The starting design is a 68-residue minibinder modelled against a bacterial DUF3224 domain-containing protein.

Target sequence: MTRHAPAFGLAIALAILTGCSASQHAMKGSAEPMTTAATHHAEGPFDVNITPTADEGTPGRMMLDKTYHGDMTGEATGQMLTAMTDVRGSAGYVAIERFEGTLHGKRGAFSLQHNGVMTRGEPSLTVTVVPDSATDELAGLRGMMAIDIREGGAHFYTLDYWFEAPPAQ

Starting design: MKKVVIVKFGNAGVIFDASLLNARTVMEAFHDDNVTIAKVEKIGDDKYRITLEFRGKEYVFEPKEEDA

Predicted starting complex, target first:
């Protein structure tokens, strides 16, 4: 069965690859190892303050302080490591940040991992919830964030997320 | 006393050490925001003009030095 979830635009685009599938494949009984937990969609704007640490060379290092608004409401702190190049628009970065607040009203904390490159002006970025990093009501959180920077520098996020059972003790 | 220059591009703020403010440090700080060109001009004793290119459009800021 295909889940109908228009708020999951990005997730639906990714799930198009799986389709309304016939993985359904004979399995009455089903020991499908992959759970198809419902995917939820969160979005909103965020503010960020960046403080370079004045180290020269590679890697550069920057402190991040974020405030999330909308479906994620809370604060995050983090660090970024950068590699600049002599080619205009070509650079790379990684970052880790930790969010504390609420997601759709559920309280907790979790970590996000960034991997970004720009290739002669063409950006490519993945931002992933660090598995098993979430606490409290958010325990089991998994997800992918996208960042959209609009005209004038307005910063928006989307988070497509789901919950997985915690590992056995 | 350390002097800083704060540059805001929409909802992103960068706090630069004024002694290290130049086109390269600005490019590094705004790399995550897909800024492709940066220019820094000193236009007064403690005032700057900073130009950023984002998606082919220029954004100009004229911040002053502040105490940290």
């Amino acid at each position: 069965m295909t889940r109908h979830a228009p708020a999951f635009g990005l997730a639906i685009a990714l799930a198009i690859l799986t389709g309304c599938s016939a993985s359904q494949h004979a399995m009455k009984g089903s020991a499908e190892p992959m759970t198809t937990a419902a995917t939820h969609h969160a979005e909103g704007p965020f503010d960020v303050n960046i403080t370079p640490t004045a180290d020269e060379g590679t890697p550069g290092r920057m402190m991040l302080d974020k405030t999330y608004h909308g479906d994620m409401t809370g604060e995050a702190t983090g660090q970024m490591l950068t590699a600049m190049t002599d080619v205009r628009g070509s650079a790379g970065y990684v970052a880790i940040e930790r969010f504390e607040g609420t997601l759709h009203g559920k309280r907790g904390a979790f970590s996000l991992q960034h991997n970004g490159v720009m290739t002669r002006g063409e950006p490519s970025l993945t931002v992933t919830v660090v598995p098993d990093s979430a606490t409290d009501e958010l325990a089991g959180l998994r997800g992918m964030m996208a960042i959209d920077i609009r005209e004038g520098g307005a910063h928006f996020y989307t988070l497509d997320y789901w919950f997985e059972a915690p590992p056995a003790q | 006393m350390k002097k800083v220059v704060i540059v805001k591009f929409g909802n992103a703020g960068v706090i630069f050490d004024a002694s290290l403010l130049n086109a390269r440090t600005v490019m590094e700080a705004f790399h995550d925001d897909n800024v492709t060109i940066a220019k820094v001009e000193k236009i007064g004793d403690d005032k700057y003009r900073i130009t950023l290119e984002f998606r082919g459009k220029e954004y100009v800021f004229e911040p002053k030095e502040e105490d940290a």

The binder's second strand pairs with the backbone of target Val48 and Ile50, and the preceding loop meets target Gly152 and Gly153. Its helix and the following loop cover a sheet bearing target Met62, Met80, Met84 and Tyr93. All structures and binding outcomes here are computed, not measured.

## Variant 1: Arg24Glu, Lys57Asn

Helix residue Arg24 forms a salt bridge with target Asp86, and fifth-strand Lys57 forms one with target Glu151. The variant is predicted to bind worse than the start, which remains the current lead. It cannot be placed reliably, but removing positive charges beside acidic partners is a plausible cause.

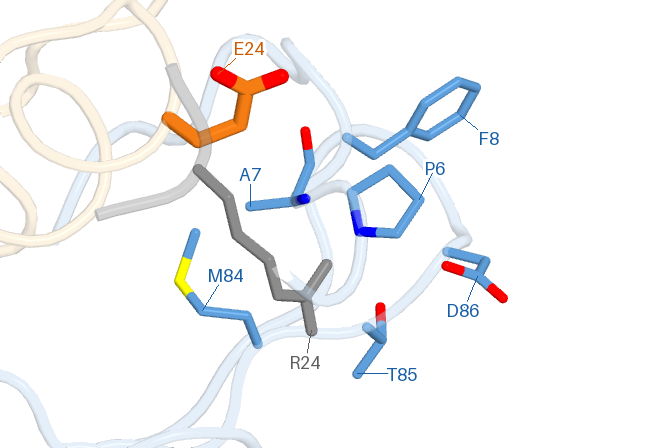
Arg24Glu near target Met84, Thr85 and Asp86, with the old side chain gray, the new one orange and target residues blue. Only one of the repeated predictions is pictured each time, with dashes for its possible hydrogen bonds; the description keeps to bonds found in a majority of the models.

## Variant 2: Arg55Glu

Loop residue Arg55 hydrogen-bonds to the backbone of target Ile149. In the model, the variant underperforms the current lead. Glu55 finds no lasting partner, probably because a carboxylate cannot donate a hydrogen bond.

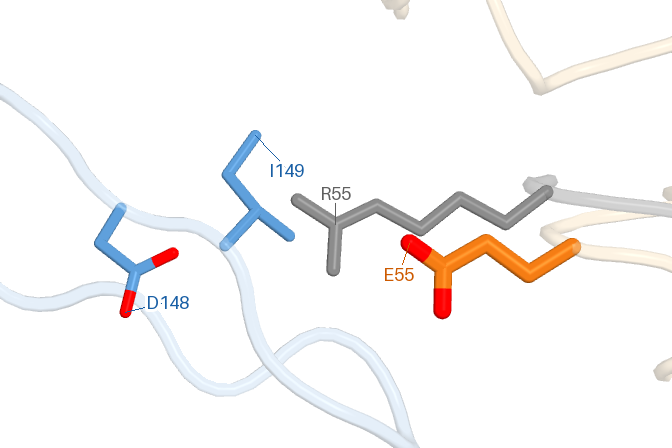
Arg55Glu beside target Asp148 and Ile149.

## Variant 3: Gly13Phe

Second-strand Gly13 pairs through its backbone with target Val48 and Ile50. The mutation is predicted to impair binding severely. No dependable pose emerges; the bulky ring may obstruct strand pairing.

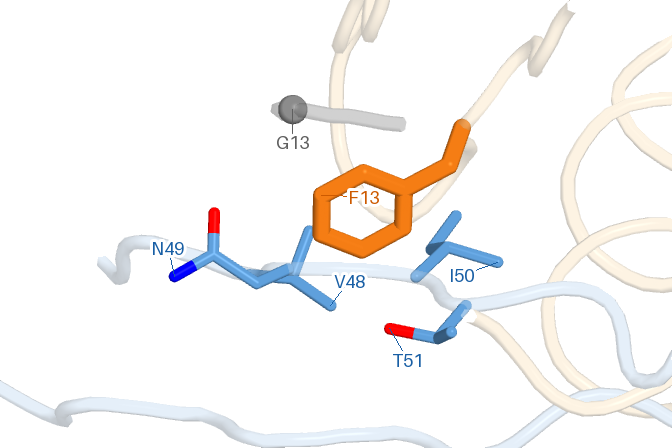
Gly13Phe laid onto the earlier pose, beside target Val48, Asn49 and Ile50.

## Variant 4: Gly13Thr, Ile37Asp

The strand-pairing Gly13 changes along with third-strand Ile37, which rests against target Arg88. The variant is predicted to be a far better binder and becomes the current lead. Thr13 preserves the pairing, and Asp37 adds a salt bridge to target Arg88. Threonine's preference for strands and the new charge pair could each contribute.

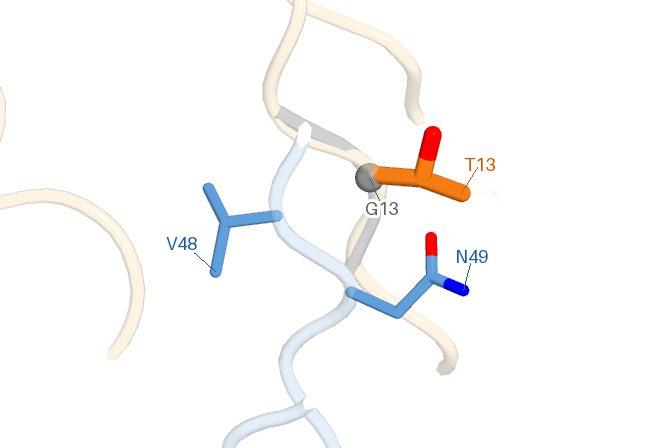
Gly13Thr beside target Val48 and Asn49.

## Variant 5: Gly10Tyr, Asp37Leu

Loop residue Gly10 shares a backbone hydrogen bond with target Gly152, while Asp37 pairs with target Arg88. The modelled binder falls far below the current lead. Both new side chains touch the target, but those polar interactions disappear, as does the backbone bond from binder Asn11 to target Gly153. Nonpolar contact seems a poor replacement.

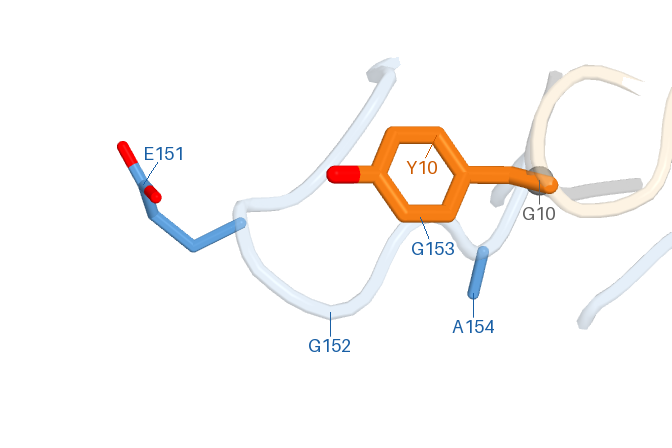
Gly10Tyr beside target Glu151, Gly152 and Gly153.

## Variant 6: Met27Arg

Helix residue Met27 lies against target Met84. The mutation is predicted to improve binding and is carried forward. Arg27 keeps that contact and hydrogen-bonds to the backbone of target Thr85, Val87 and Ser90. Its long stem likely substitutes for methionine while its tip engages the loop.

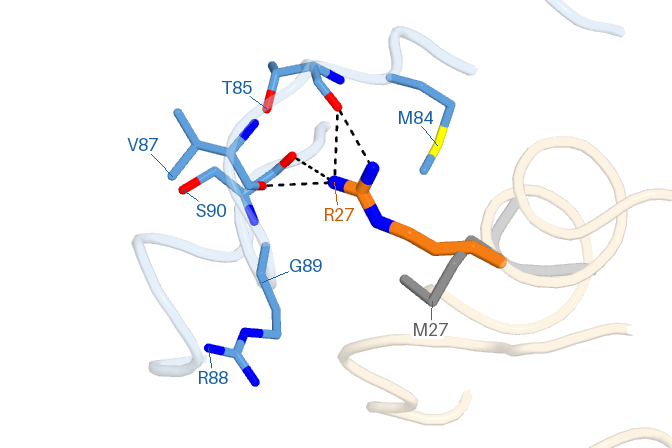
Met27Arg beside target Met84, Thr85, Val87 and Ser90.

## Variant 7: His31Asn, Thr36Val

Loop residue His31 touches target Thr82, Ala91 and Tyr93; third-strand Thr36 shares a backbone bond with target Gly89. Predicted binding is about level with the current lead, which stays. Asn31 contacts target Met84 instead, and Val36 keeps the backbone bond, which probably needs no hydroxyl.

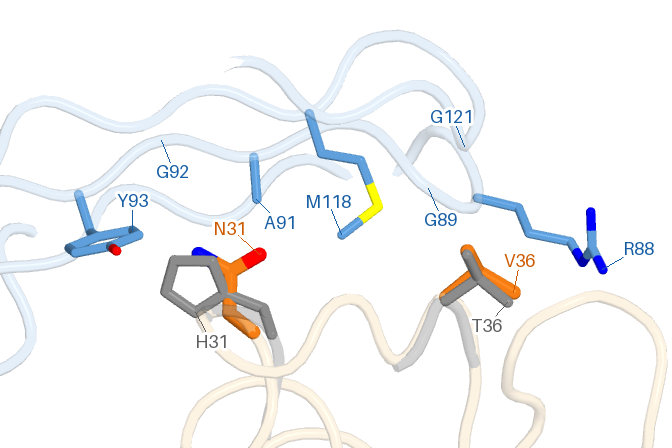
His31Asn and Thr36Val near target Gly89, Ala91 and Tyr93.

## Variant 8: His31Leu, Asp32Gly

His31, over the same patch, changes with its loop neighbour Asp32, which touches target Met80 and Tyr93. The variant outperforms the current lead in prediction and replaces it. Leu31 retains histidine's partners and adds target Met80, while Gly32 makes little contact. This largely hydrophobic patch may favor gaining leucine, losing a charge, or both.

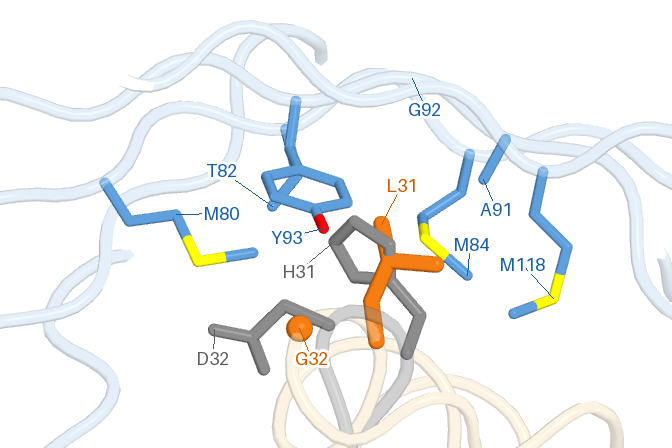
His31Leu and Asp32Gly near target Met80, Thr82, Ala91 and Tyr93.

## Variant 9: Ala29Tyr, Arg55Ile

Helix residue Ala29 grazes target Ile50, Pro52 and Met62, and Arg55 bonds to the backbone of target Ile149. Together the mutations greatly impair predicted binding. Tyr29 presses against target Pro52 and Met62, while Ile55 has no consistent contact. Crowding and the missing hydrogen bond are both possible causes.

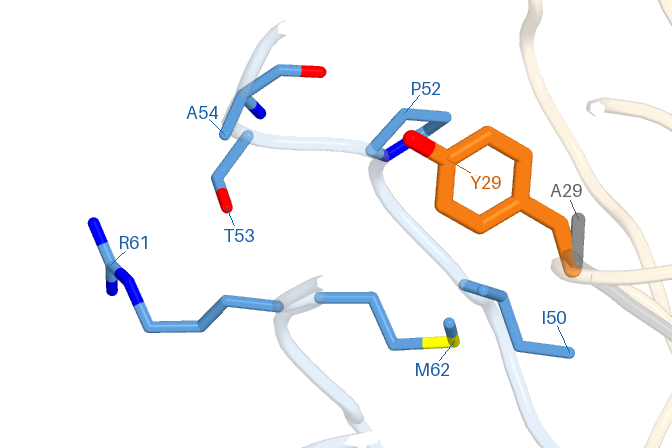
Ala29Tyr beside target Ile50, Pro52 and Met62.

## Variant 10: Glu28Leu

Helix residue Glu28 lies across target Met62, Thr82 and Met84, hydrogen-bonding to the threonine. The variant is expected to bind worse than the current lead. Leu28 loses that bond and the contact with target Met62, suggesting that a polar tip matters even among methionines.

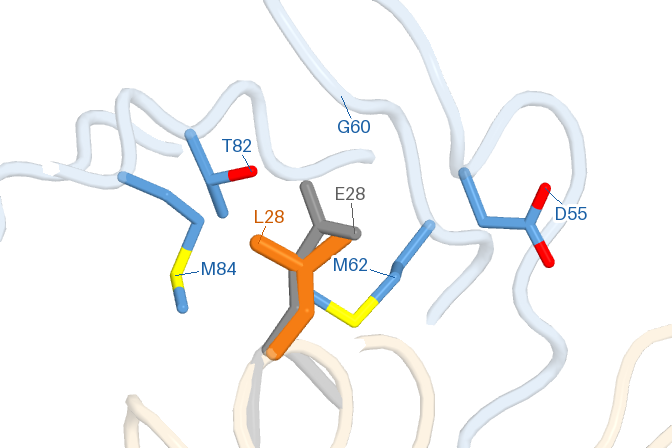
Glu28Leu beside target Met62, Thr82 and Met84.

## Variant 11: Asp33Pro

Loop residue Asp33 hydrogen-bonds to target His155. The modelled binder performs much like the current lead, which is retained. Pro33 rests against target Ile50 and His155, so nonpolar contact may offset the lost bond.

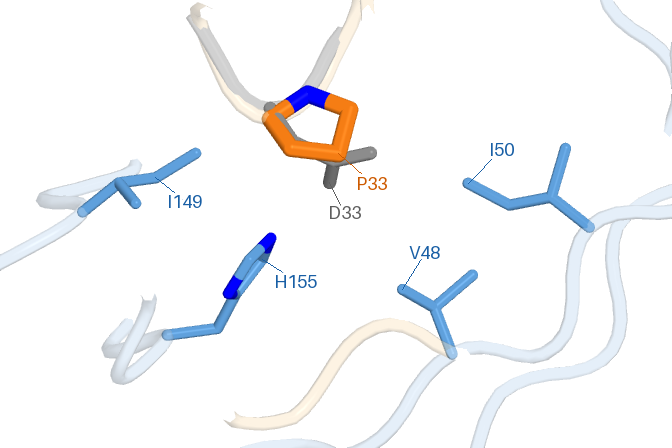
Asp33Pro beside target Ile50 and His155.

## Variant 12: Glu28Ile, Asp33Gly

Glu28 and Asp33 hydrogen-bond to target Thr82 and His155, respectively. The mutations are predicted to weaken binding sharply. The binder shifts, and both new residues only brush the target. Removing two polar anchors at once may let it slide.

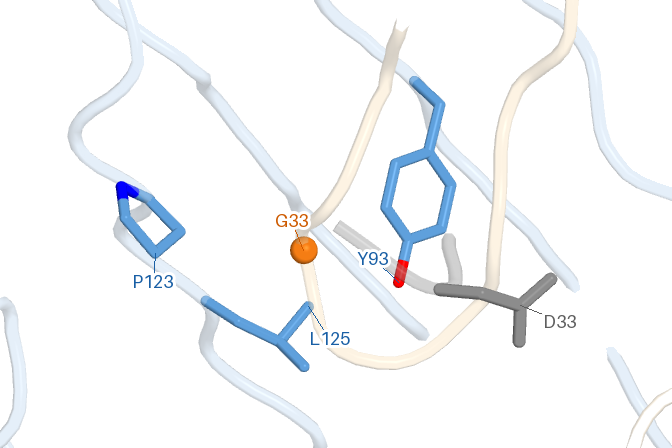
Asp33Gly near target Tyr93, Pro123 and Leu125, with the old binder laid onto the new pose.

## Variant 13: Gly10Tyr

Gly10, the backbone partner of target Gly152, now changes alone. The prediction is a worse binder than the current lead. Tyr10 touches target Gly153 and Ala154, but binder positions 10, 11 and 59 lose hydrogen bonds to target Gly152 and Gly153. Glycine probably permits a turn that tyrosine disfavors, consistent with variant 5.

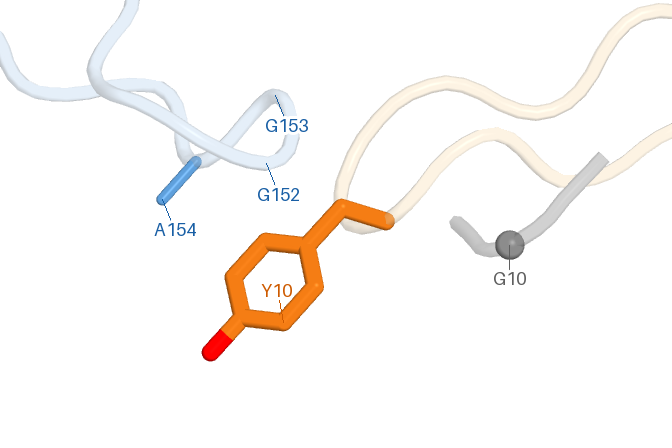
Gly10Tyr beside target Gly152, Gly153 and Ala154.

## Variant 14: Asn11Val, Val14Tyr

Loop residue Asn11 hydrogen-bonds to target Asp47, Val48, Gly153 and His155; second-strand Val14 touches target Ile50 and Pro52. In the model, the variant badly underperforms the current lead. Val11 keeps the backbone pairing but loses the bonds to target Asp47 and His155, and Tyr14 misses target Pro52. Either loss could be responsible.

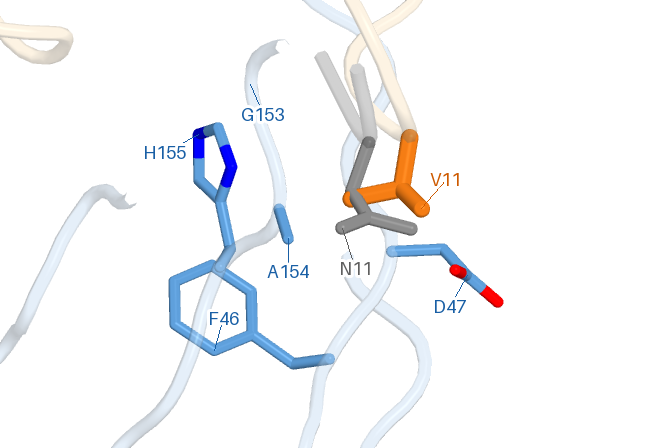
Asn11Val beside target Asp47, Gly153 and His155.

## Variant 15: Glu28Phe, Asn34Ile

Glu28 bonds to target Thr82, and loop residue Asn34 touches target Met118 and Pro123. Predicted binding suffers greatly. Phe28 reaches target Pro52, Glu56 and Gly60 but lacks the bond, and Ile34 trades target Met118 for Ile149. Binder Ile15 also loses its pairing with target Ile50, so the new bulk may disturb the strand.

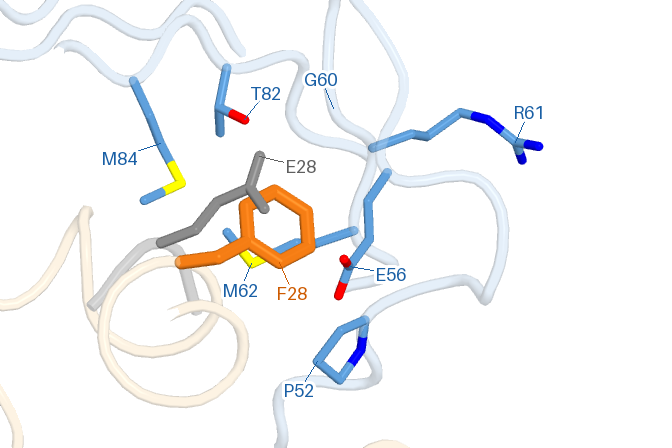
Glu28Phe beside target Pro52, Glu56, Met62 and Met84.

## Variant 16: Asp37Glu, Lys57His

In the current lead, Asp37 simply rests against target Arg88, while Lys57 forms a salt bridge with target Glu151. The variant looks neither better nor worse in predicted binding and is not kept. Glu37 holds the same contact and His57 scarcely reaches the target. A new hydrogen bond from binder Tyr59 to target Glu151 may compensate.

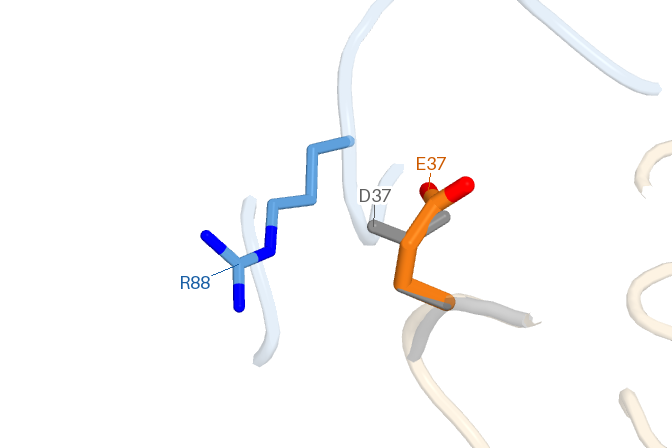
Asp37Glu beside target Arg88.

## What the target wants

The best design is variant 8, carrying Gly13Thr, Met27Arg, His31Leu, Asp32Gly and Ile37Asp. It is predicted to bind far better than the start, with a confidently modelled interface.

Final design: MKKVVIVKFGNATVIFDASLLNARTVREAFLGDNVTDAKVEKIGDDKYRITLEFRGKEYVFEPKEEDA

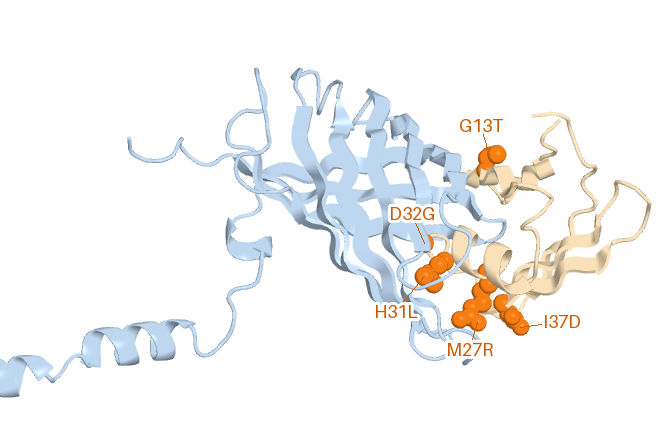
The final complex, with the target pale blue, the binder pale orange and side chains that differ from the start as orange spheres.

The predictions favor a binder strand paired with target Val48 and Ile50, entered through Gly10 and probably supported by the hydrogen bonds of Asn11. Position 13 accepts threonine, but aromatic rings at 10 or 13 are disfavored.

Across the target's sheet, they favor Arg27 reaching the loop backbone, Glu28 bonding to target Thr82, and Leu31 with Gly32 over the hydrophobic patch. At the edges, they favor Arg55 by the backbone of target Ile149 and, less certainly, an acidic residue at 37 facing target Arg88. Binder positions 33, 36 and 57 tolerate some change. Hydrophobic replacements at 28 and an acid at 55 are best avoided, and added bulk that costs hydrogen bonds generally lowers predicted binding.